# Designing a nanobody against a DUF1653 domain-containing protein

The target was a bacterial DUF1653 domain-containing protein.

Target sequence: MLKAGTYQHFKGNLYQVLHLARHSETEEYLVVYHPQANPTDIWVRPLSMFDETITREGKTFKRFTFIE

Starting nanobody, numbered sequentially along the chain: QVQLVESGGGLVQAGGSLRLSCAASGRTSSIYDMGWFRQAPGKEREFVAAINLSFGLPYYADSVKGRFTISRDNAKNTVYLQMNSLKPEDTAVYYCAATDNPYKPLRRPSSANYWGQGTQVTVSS

The two are predicted to dock like this:
């Protein structure tokens, strides 16, 4: 279950998840977040893509992992 | 594996208030949104209100916005529907619903994976 807080991208950078929003036309959830280093740089991404599993070089991990 | 139990229905005069409760039991860690649908005789089941359990993000049908308030108590696995300024057209069986799909809001009956038995709300003029 998605929580507000700090997430680590699989490349190592940290992001803050602020909120969950509903897309008014597609009725899917969007994650509202920003890089930890740049709080005014606000992004959205579909929750299904935020929650993705990545496979690289035979290894499997989450695109974003909840830290705190 | 998830059971939903509604309570709080009844008969009330127009302009009055009622509070519905829905308690979830079983594998409650698998549900993401909970909410309410209603069905009047001869009509299809329609969305009323729902809430994302993680963020506490409520959302409403236009017909009830401003009059109804949904809330949650995650410790009790329970959601509440406070219904104010009730109208005769609010008369229906109210069903609690839940979804185990984390990626889409509980906005349509087809999105619900679990249903309660329903509780009757009757608003007299």
């Amino acid at each position: 279950m998605l929580k507000a807080g700090t997430y680590q991208h699989f490349k190592g950078n940290l992001y803050q998840v602020l909120h969950l929003a509903r897309h008014s036309e597609t009725e899917e959830y969007l994650v509202v977040y920003h890089p930890q280093a740049n709080p005014t740089d606000i992004w959205v991404r579909p929750l299904s893509m935020f929650d993705e599993t990545i496979t690289r070089e035979g290894k499997t991990f989450k695109r974003f992992t909840f830290i705190e | 594996q998830v059971q939903l139990v509604e309570s709080g229905g009844g008969l009330v005069q127009a302009g009055g208030s009622l509070r519905l409760s829905c308690a979830a039991s079983g594998r409650t860690s698998s549900i993401y949104d909970m909410g309410w649908f209603r069905q009047a005789p001869g009509k299809e089941r329609e969305f009323v209100a729902a809430i994302n359990l993680s963020f506490g993000l409520p959302y409403y049908a236009d017909s009830v916005k401003g009059r109804f308030t949904i809330s949650r108590d995650n410790a009790k696995n329970t959601v509440y529907l406070q219904m104010n300024s009730l109208k005769p057209e609010d008369t229906a069986v109210y069903y609690c619903a839940a979804t185990d799909n984390p990626y889409k809001p509980l906005r349509r009956p087809s999105s619900a994976n679990y249903w309660g038995q329903g509780t009757q709300v009757t608003v007299s003029s």

All structures and effects described here came from computation, and none was measured by experiment.

## Mutant 1

Replacing Ile31 with Val in CDR1 and Asn52 with Gln in CDR2 was predicted to be neutral. Val31 only grazed the target's Met1, as isoleucine had. Gln52 kept the packing against target Tyr29 and, being one methylene longer, also reached Leu20. The added contact brought no evident advantage, and the starting design remained the template on which replacements were made.

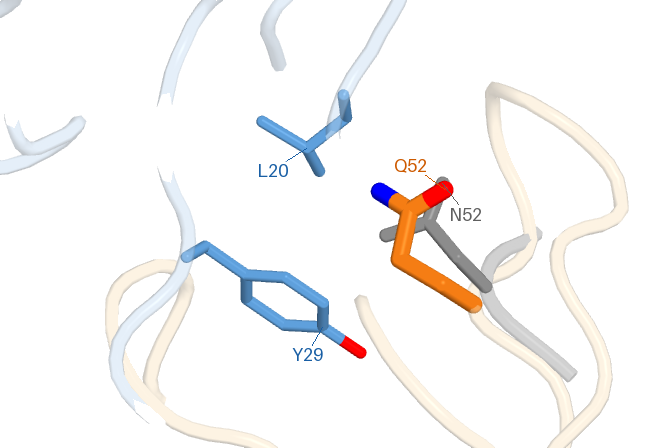
Asn52 to Gln beside target Leu20 and Tyr29, with the old side chain in gray, the new one in orange and the target's residues in blue. In every panel, a dashed line is a polar contact in that particular model; the text goes by what most predictions agree on, which may be fewer bonds.

## Mutant 2

The combination of Tyr32 to Asp in CDR1 and Phe55 to Tyr in CDR2 was predicted to be highly deleterious. In the template, Tyr32 lay against target Met1, while Phe55 covered Leu2, Lys3, Ala4, His19 and Leu20. The mutant could not be placed reliably on the target. Both replacements brought polar groups to largely nonpolar contacts, and either could have been responsible.

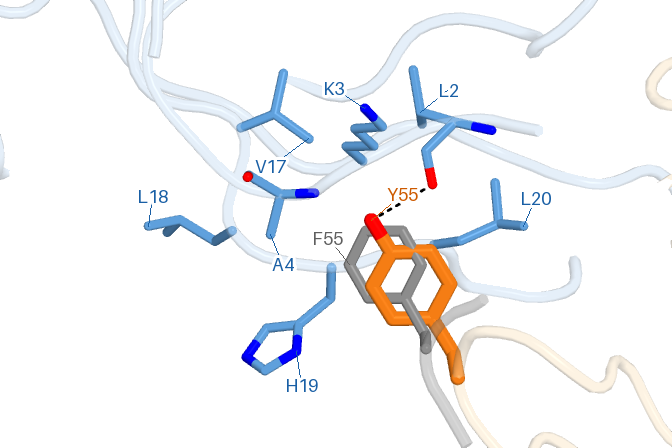
Phe55 to Tyr near target residues 2–4 and 17–20.

## Mutant 3

Changing Tyr103 to Leu in CDR3 gave what was expected to be a much weaker binder. The tyrosine had packed against Leu47, Ser48 and Asp51 in a helical part of the target and hydrogen-bonded to Asp51, while its backbone paired with that of target Tyr29. No dependable model of the complex emerged with leucine, probably because it has neither the broad ring nor the hydroxyl group.

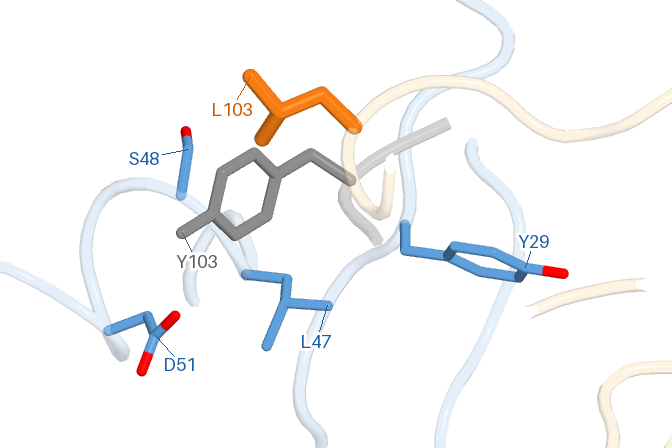
Tyr103 to Leu, laid onto the template's pose, with target Tyr29, Leu47, Ser48 and Asp51.

## Mutant 4

Two CDR2 replacements, Asn52 to Ile and Phe55 to Met, were together predicted to be very harmful, and the mutant's position on the target was uncertain. Isoleucine put a branched, nonpolar group where an amide had met target Tyr29. Methionine substituted a flexible chain for the flat ring that had rested on the target's N-terminal loop, His19 and Leu20. Their effects could not be separated.

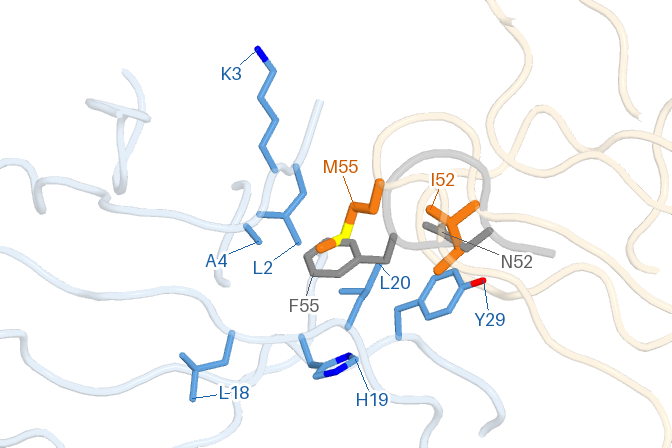
Phe55 to Met and Asn52 to Ile, with target residues 2–4, 18–20 and Tyr29.

## Mutant 5

Pro105 to Gln, in CDR3, was predicted to be beneficial. Proline had packed against the target's strand residues Arg22, Glu27, Glu28 and Tyr29, but it has no backbone NH and no polar side chain. Glutamine kept most of this packing, hydrogen-bonded to Arg22 and to the backbone of Glu28, and formed a backbone-to-backbone hydrogen bond with Glu27.

Elsewhere in the binder, Tyr59 gained a hydrogen bond to target Tyr29, and Arg108 came to pack against Glu27. The improvement plausibly arose from giving the target's exposed polar groups partners that proline could not supply. This mutant became the template.

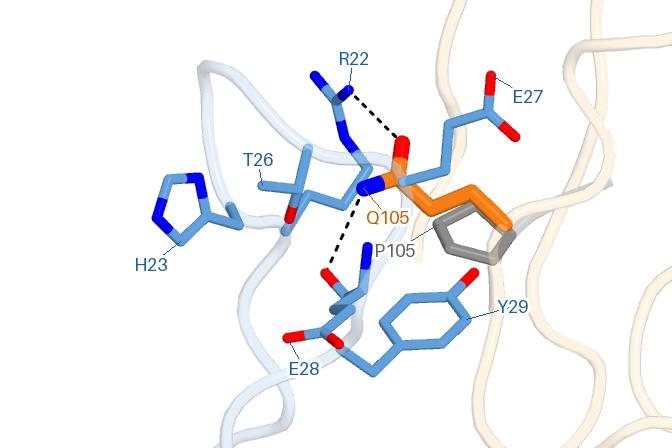
Pro105 to Gln among target Arg22, His23 and residues 26–29.

## Mutant 6

With Phe55 changed to Trp in CDR2 and Lys104 to Arg in CDR3, the nanobody was expected to be a stronger binder. Tryptophan retained the contacts of phenylalanine, extended them to target Leu18, and hydrogen-bonded to the backbone of Leu2, as its indole NH allows. Lys104 had only brushed target Glu27 and Tyr29, whereas arginine formed a salt bridge with Glu27.

The binder gave up the hydrogen bonds from Ser54 to the Leu2 backbone and from Tyr59 to Tyr29. Since each replacement made new interactions, the net gain could not be assigned to either alone. Both were carried into the new template.

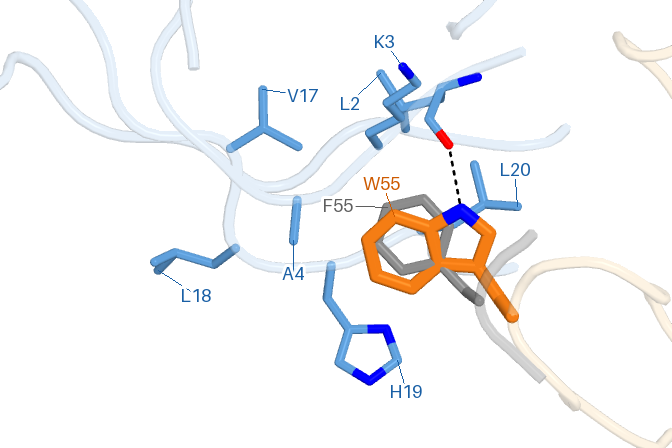
Phe55 to Trp against target residues 2–4 and 17–20.

## Mutant 7

Tyr59 to Met, in CDR2, was predicted to be harmless but no improvement. Methionine packed against target Arg22 as tyrosine had, suggesting that this contact did not require a ring. Arg22 gained a hydrogen bond to the backbone of binder Pro58, lost the one to Gln105, and no longer lay close to the like charge of Arg107. These shifts may have offset one another, and the template kept Tyr59.

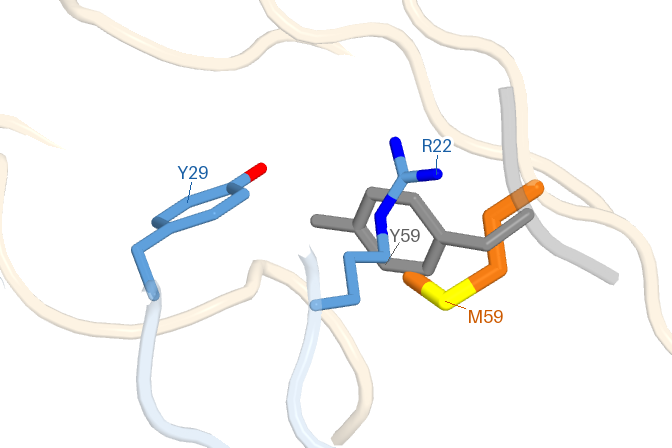
Tyr59 to Met beside target Arg22 and Tyr29.

## Mutant 8

Asp33 to Asn in CDR1, combined with Leu57 to Phe in CDR2, was predicted to be strongly deleterious. Asp33 had packed against and hydrogen-bonded to target Tyr29, and Leu57 had rested on Leu20. The mutant yielded no trustworthy binding geometry. A neutral amide may have been a poorer partner for the tyrosine hydroxyl, or the phenyl ring may have been too bulky, but neither replacement was tested alone.

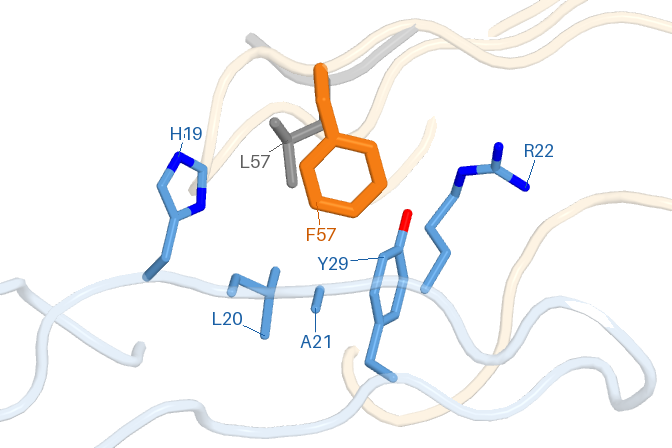
Leu57 to Phe, laid onto the template's pose, with target residues 19–22 and Tyr29.

## Mutant 9

Replacing Gln105 with Phe was predicted to be harmful. In the current template, the glutamine hydrogen-bonded to target Arg22 and to the backbones of His23 and Glu28. Phenylalanine packed against Arg22, Glu27, Glu28 and Tyr29 and preserved the backbone pairing with Glu27, but lost the other hydrogen bonds. Filling this space with a nonpolar group was apparently not enough.

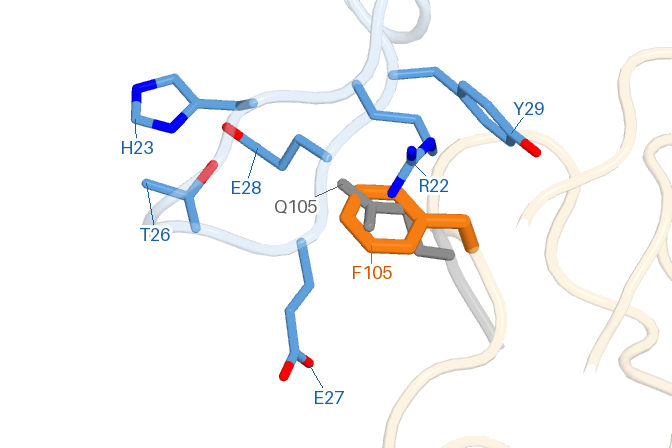
Gln105 to Phe among target Arg22, His23 and residues 26–29.

## Mutant 10

The Gln105 to Ala mutant was expected to be a weaker binder. Alanine still paired with the backbone of target Glu27, but it packed only against Arg22 and Tyr29 and offered no polar side chain. The salt bridge from binder Arg108 to Glu27 also disappeared. That both a large and a small nonpolar residue fell short pointed to the glutamine amide as the useful feature.

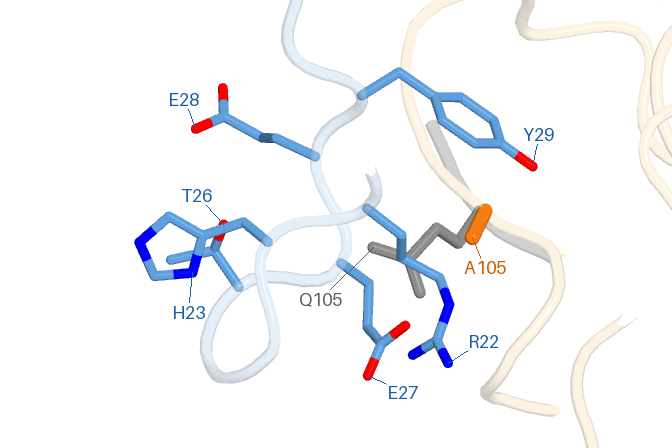
Gln105 to Ala with target Arg22, His23 and residues 26–29.

## Mutant 11

Reverting Gln105 to Pro was predicted to be very harmful. Proline packed against target Arg22 and residues 27–29, but all the hydrogen bonds of position 105 were lost, despite a new one from binder Arg104 to the Glu27 backbone. Phenylalanine and alanine had kept their backbone pairing with Glu27 and suffered less, which suggested that the backbone NH contributed in addition to the side chain.

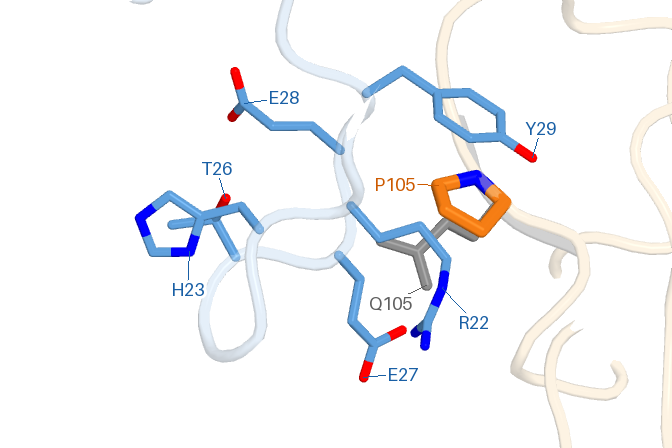
Gln105 to Pro with target Arg22, His23 and residues 26–29.

## Mutant 12

Tyr103 to Leu, now made in the template carrying Trp55, Arg104 and Gln105, was again predicted to be highly deleterious. Without the tyrosine that packed on the target's helix and hydrogen-bonded to Asp51, no convincing complex was obtained. The interactions gained since Mutant 3 evidently could not make up for it.

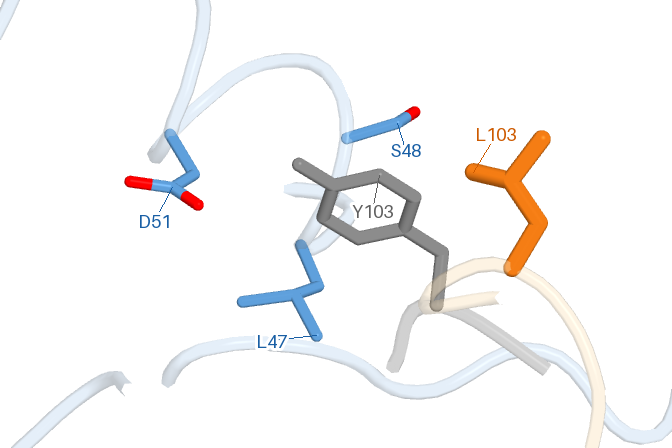
Tyr103 to Leu beside target Leu47, Ser48 and Asp51.

## Mutant 13

Changing Trp55 to Ser was expected to produce a far weaker binder. The indole had spanned target residues 2–4 and 18–20, linking the N-terminal loop with a strand, and the serine mutant had no well-defined placement. Serine can donate a hydrogen bond but covers little surface, so the loss of broad packing was the likely cause.

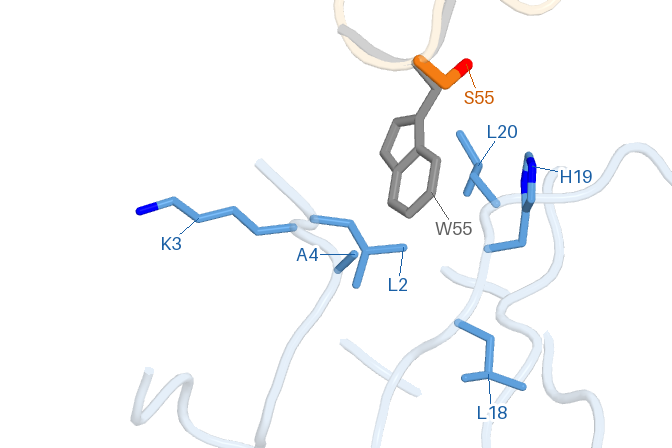
Trp55 to Ser, laid onto the template's pose, with target residues 2–4 and 18–20.

## Mutant 14

Pro102 to Ile and Arg108 to His, both in CDR3, were jointly predicted to be very harmful. Pro102 had made only glancing contact with target Tyr29 and Leu47, while Arg108 had packed against Glu27 and formed a salt bridge with it. The mutant could not be positioned with confidence. Histidine, shorter and mostly uncharged, would be a poor substitute in that bridge, although removing the proline could also have altered the loop.

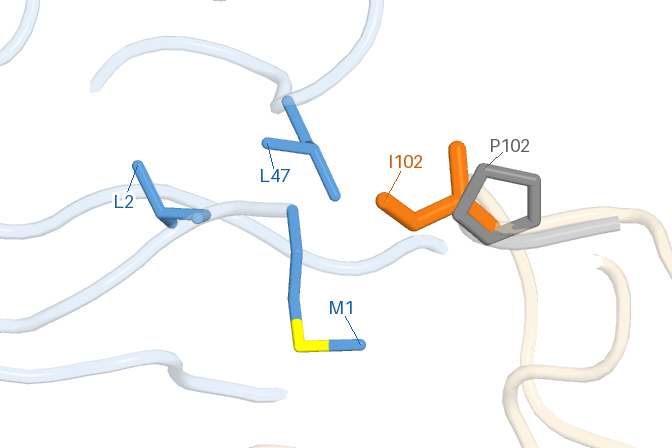
Pro102 to Ile near target Met1, Leu2 and Leu47.

## Mutant 15

Pairing Asn52 to Asp with Gln105 to Val was predicted to be strongly deleterious. Asn52 had packed against target Tyr29, but aspartate made only marginal contact with it and with Leu20. Valine kept the packing at position 105 and the backbone pairing with target Glu27, while losing the bonds to Arg22, His23 and Glu28.

Binder Trp55 also lost its packing on Leu2 and Lys3, and Arg107 no longer lay near target Arg22. Both ends of the interface were therefore disturbed, and the share due to each replacement was unknown.

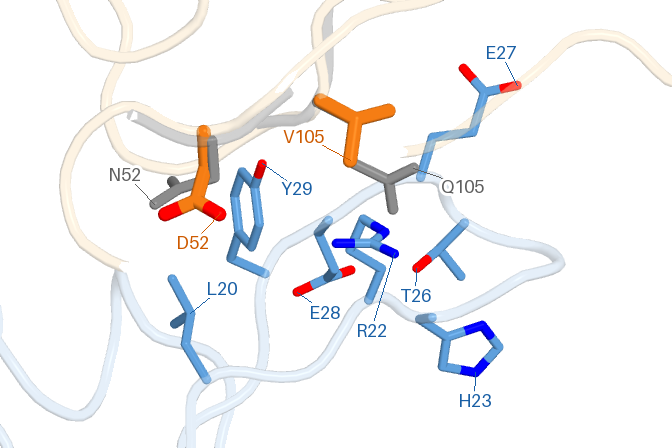
Gln105 to Val and Asn52 to Asp, with target Leu20, Arg22, His23 and residues 26–29.

## Mutant 16

Ser111 to Glu, in CDR3, was predicted to be helpful. Neither residue made a persistent contact with the target, so the contacts did not explain the gain. The carboxylate might have steadied a loop rich in arginine, but this was conjecture. The mutant became the template.

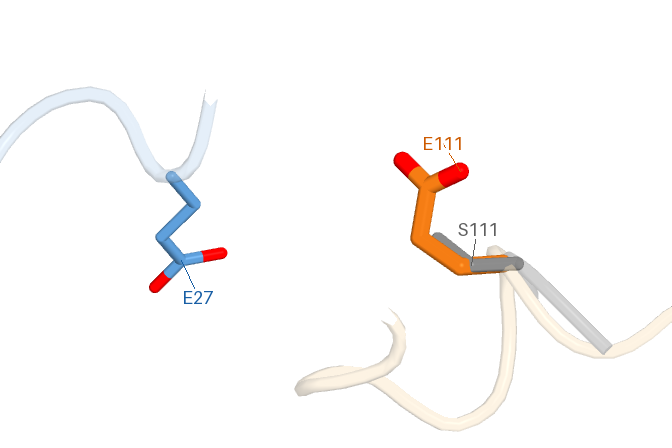
Ser111 to Glu, shown with target Glu27.

## Mutant 17

The Asn52 to Lys mutant was expected to be a much weaker binder, and it adopted no reliable position on the target. Asparagine had packed against target Tyr29, where glutamine had also been tolerated in Mutant 1. The site may have suited a neutral amide and been unable to accommodate a long, charged side chain.

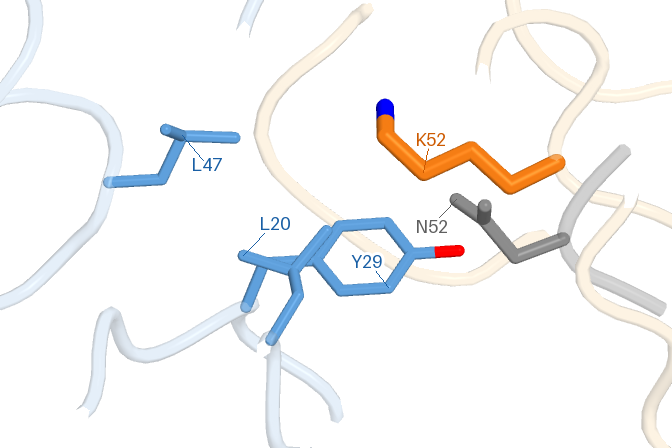
Asn52 to Lys near target Leu20, Tyr29 and Leu47.

## Mutant 18

On its own, Pro102 to Ile was predicted to be highly deleterious, with no credible model of the complex. The proline's light contact with target Tyr29 and Leu47 hardly accounted for so large an effect. Its rigid ring may instead have shaped CDR3 to present the neighboring Tyr103. This replacement could thus have explained the result of Mutant 14, leaving the effect of Arg108 to His unresolved.

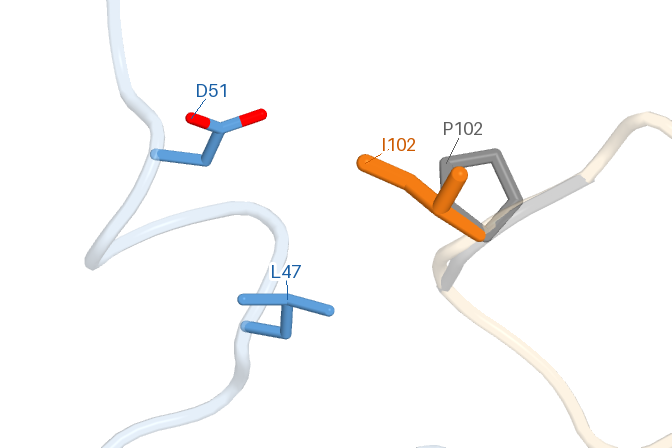
Pro102 to Ile near target Leu47 and Asp51.

## Mutant 19

Tyr103 to Ile together with Arg107 to His, both in CDR3, was predicted to be very harmful, and the binding geometry was left undetermined. Arg107 had packed against target Glu27 while lying close to the positive charge of Arg22, so histidine might have eased a repulsion or cost a contact. Isoleucine, like leucine, lacked the ring and hydroxyl that Tyr103 presented to the target's helix. That loss was a likely contributor, though it was not isolated here.

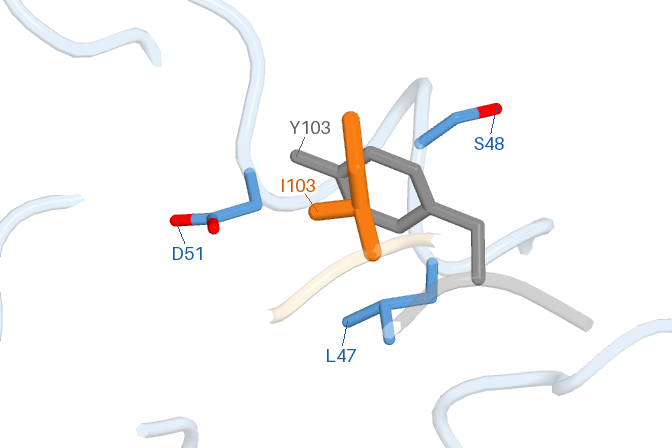
Tyr103 to Ile beside target Leu47, Ser48 and Asp51.

## The resulting design

The best design was Mutant 16, which carried Phe55 to Trp, Lys104 to Arg, Pro105 to Gln and Ser111 to Glu. It was expected to be a much stronger binder than the starting nanobody, although its interface was modelled with only moderate confidence.

Its sequence: QVQLVESGGGLVQAGGSLRLSCAASGRTSSIYDMGWFRQAPGKEREFVAAINLSWGLPYYADSVKGRFTISRDNAKNTVYLQMNSLKPEDTAVYYCAATDNPYRQLRRPSEANYWGQGTQVTVSS

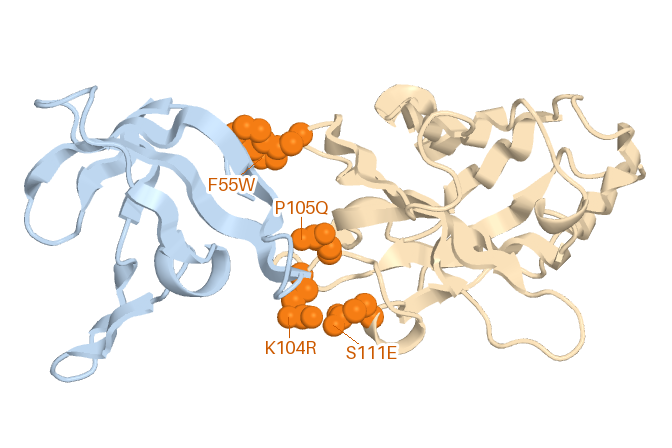
The final complex, with the target in pale blue, the binder in pale orange and the side chains that differ from the start as orange spheres.

## What the predictions favored against this target

Binder positions 55, 103 and 105 carried the interface. At 55, the predictions favored a large aromatic side chain across target residues 2–4 and 18–20, with tryptophan also bonding to the Leu2 backbone. At 103, they favored tyrosine, packed on the helix and hydrogen-bonded to Asp51. At 105, they favored glutamine, whose amide and backbone together could satisfy the polar groups of Arg22, His23, Glu27 and Glu28.

Around these positions, the best design placed Arg104 and Arg108 in salt bridges with target Glu27 and kept Asp33 and Asn52 against Tyr29, although the value of Asp33 and of each arginine was never isolated. Pro102 and Glu111 were favored despite little or no direct contact, while positions 31 and 59 tolerated valine and methionine, respectively.

The predictions argued against a small residue at 55, an aliphatic one at 103, a nonpolar one at 105 (especially proline), lysine at 52, and isoleucine in place of Pro102.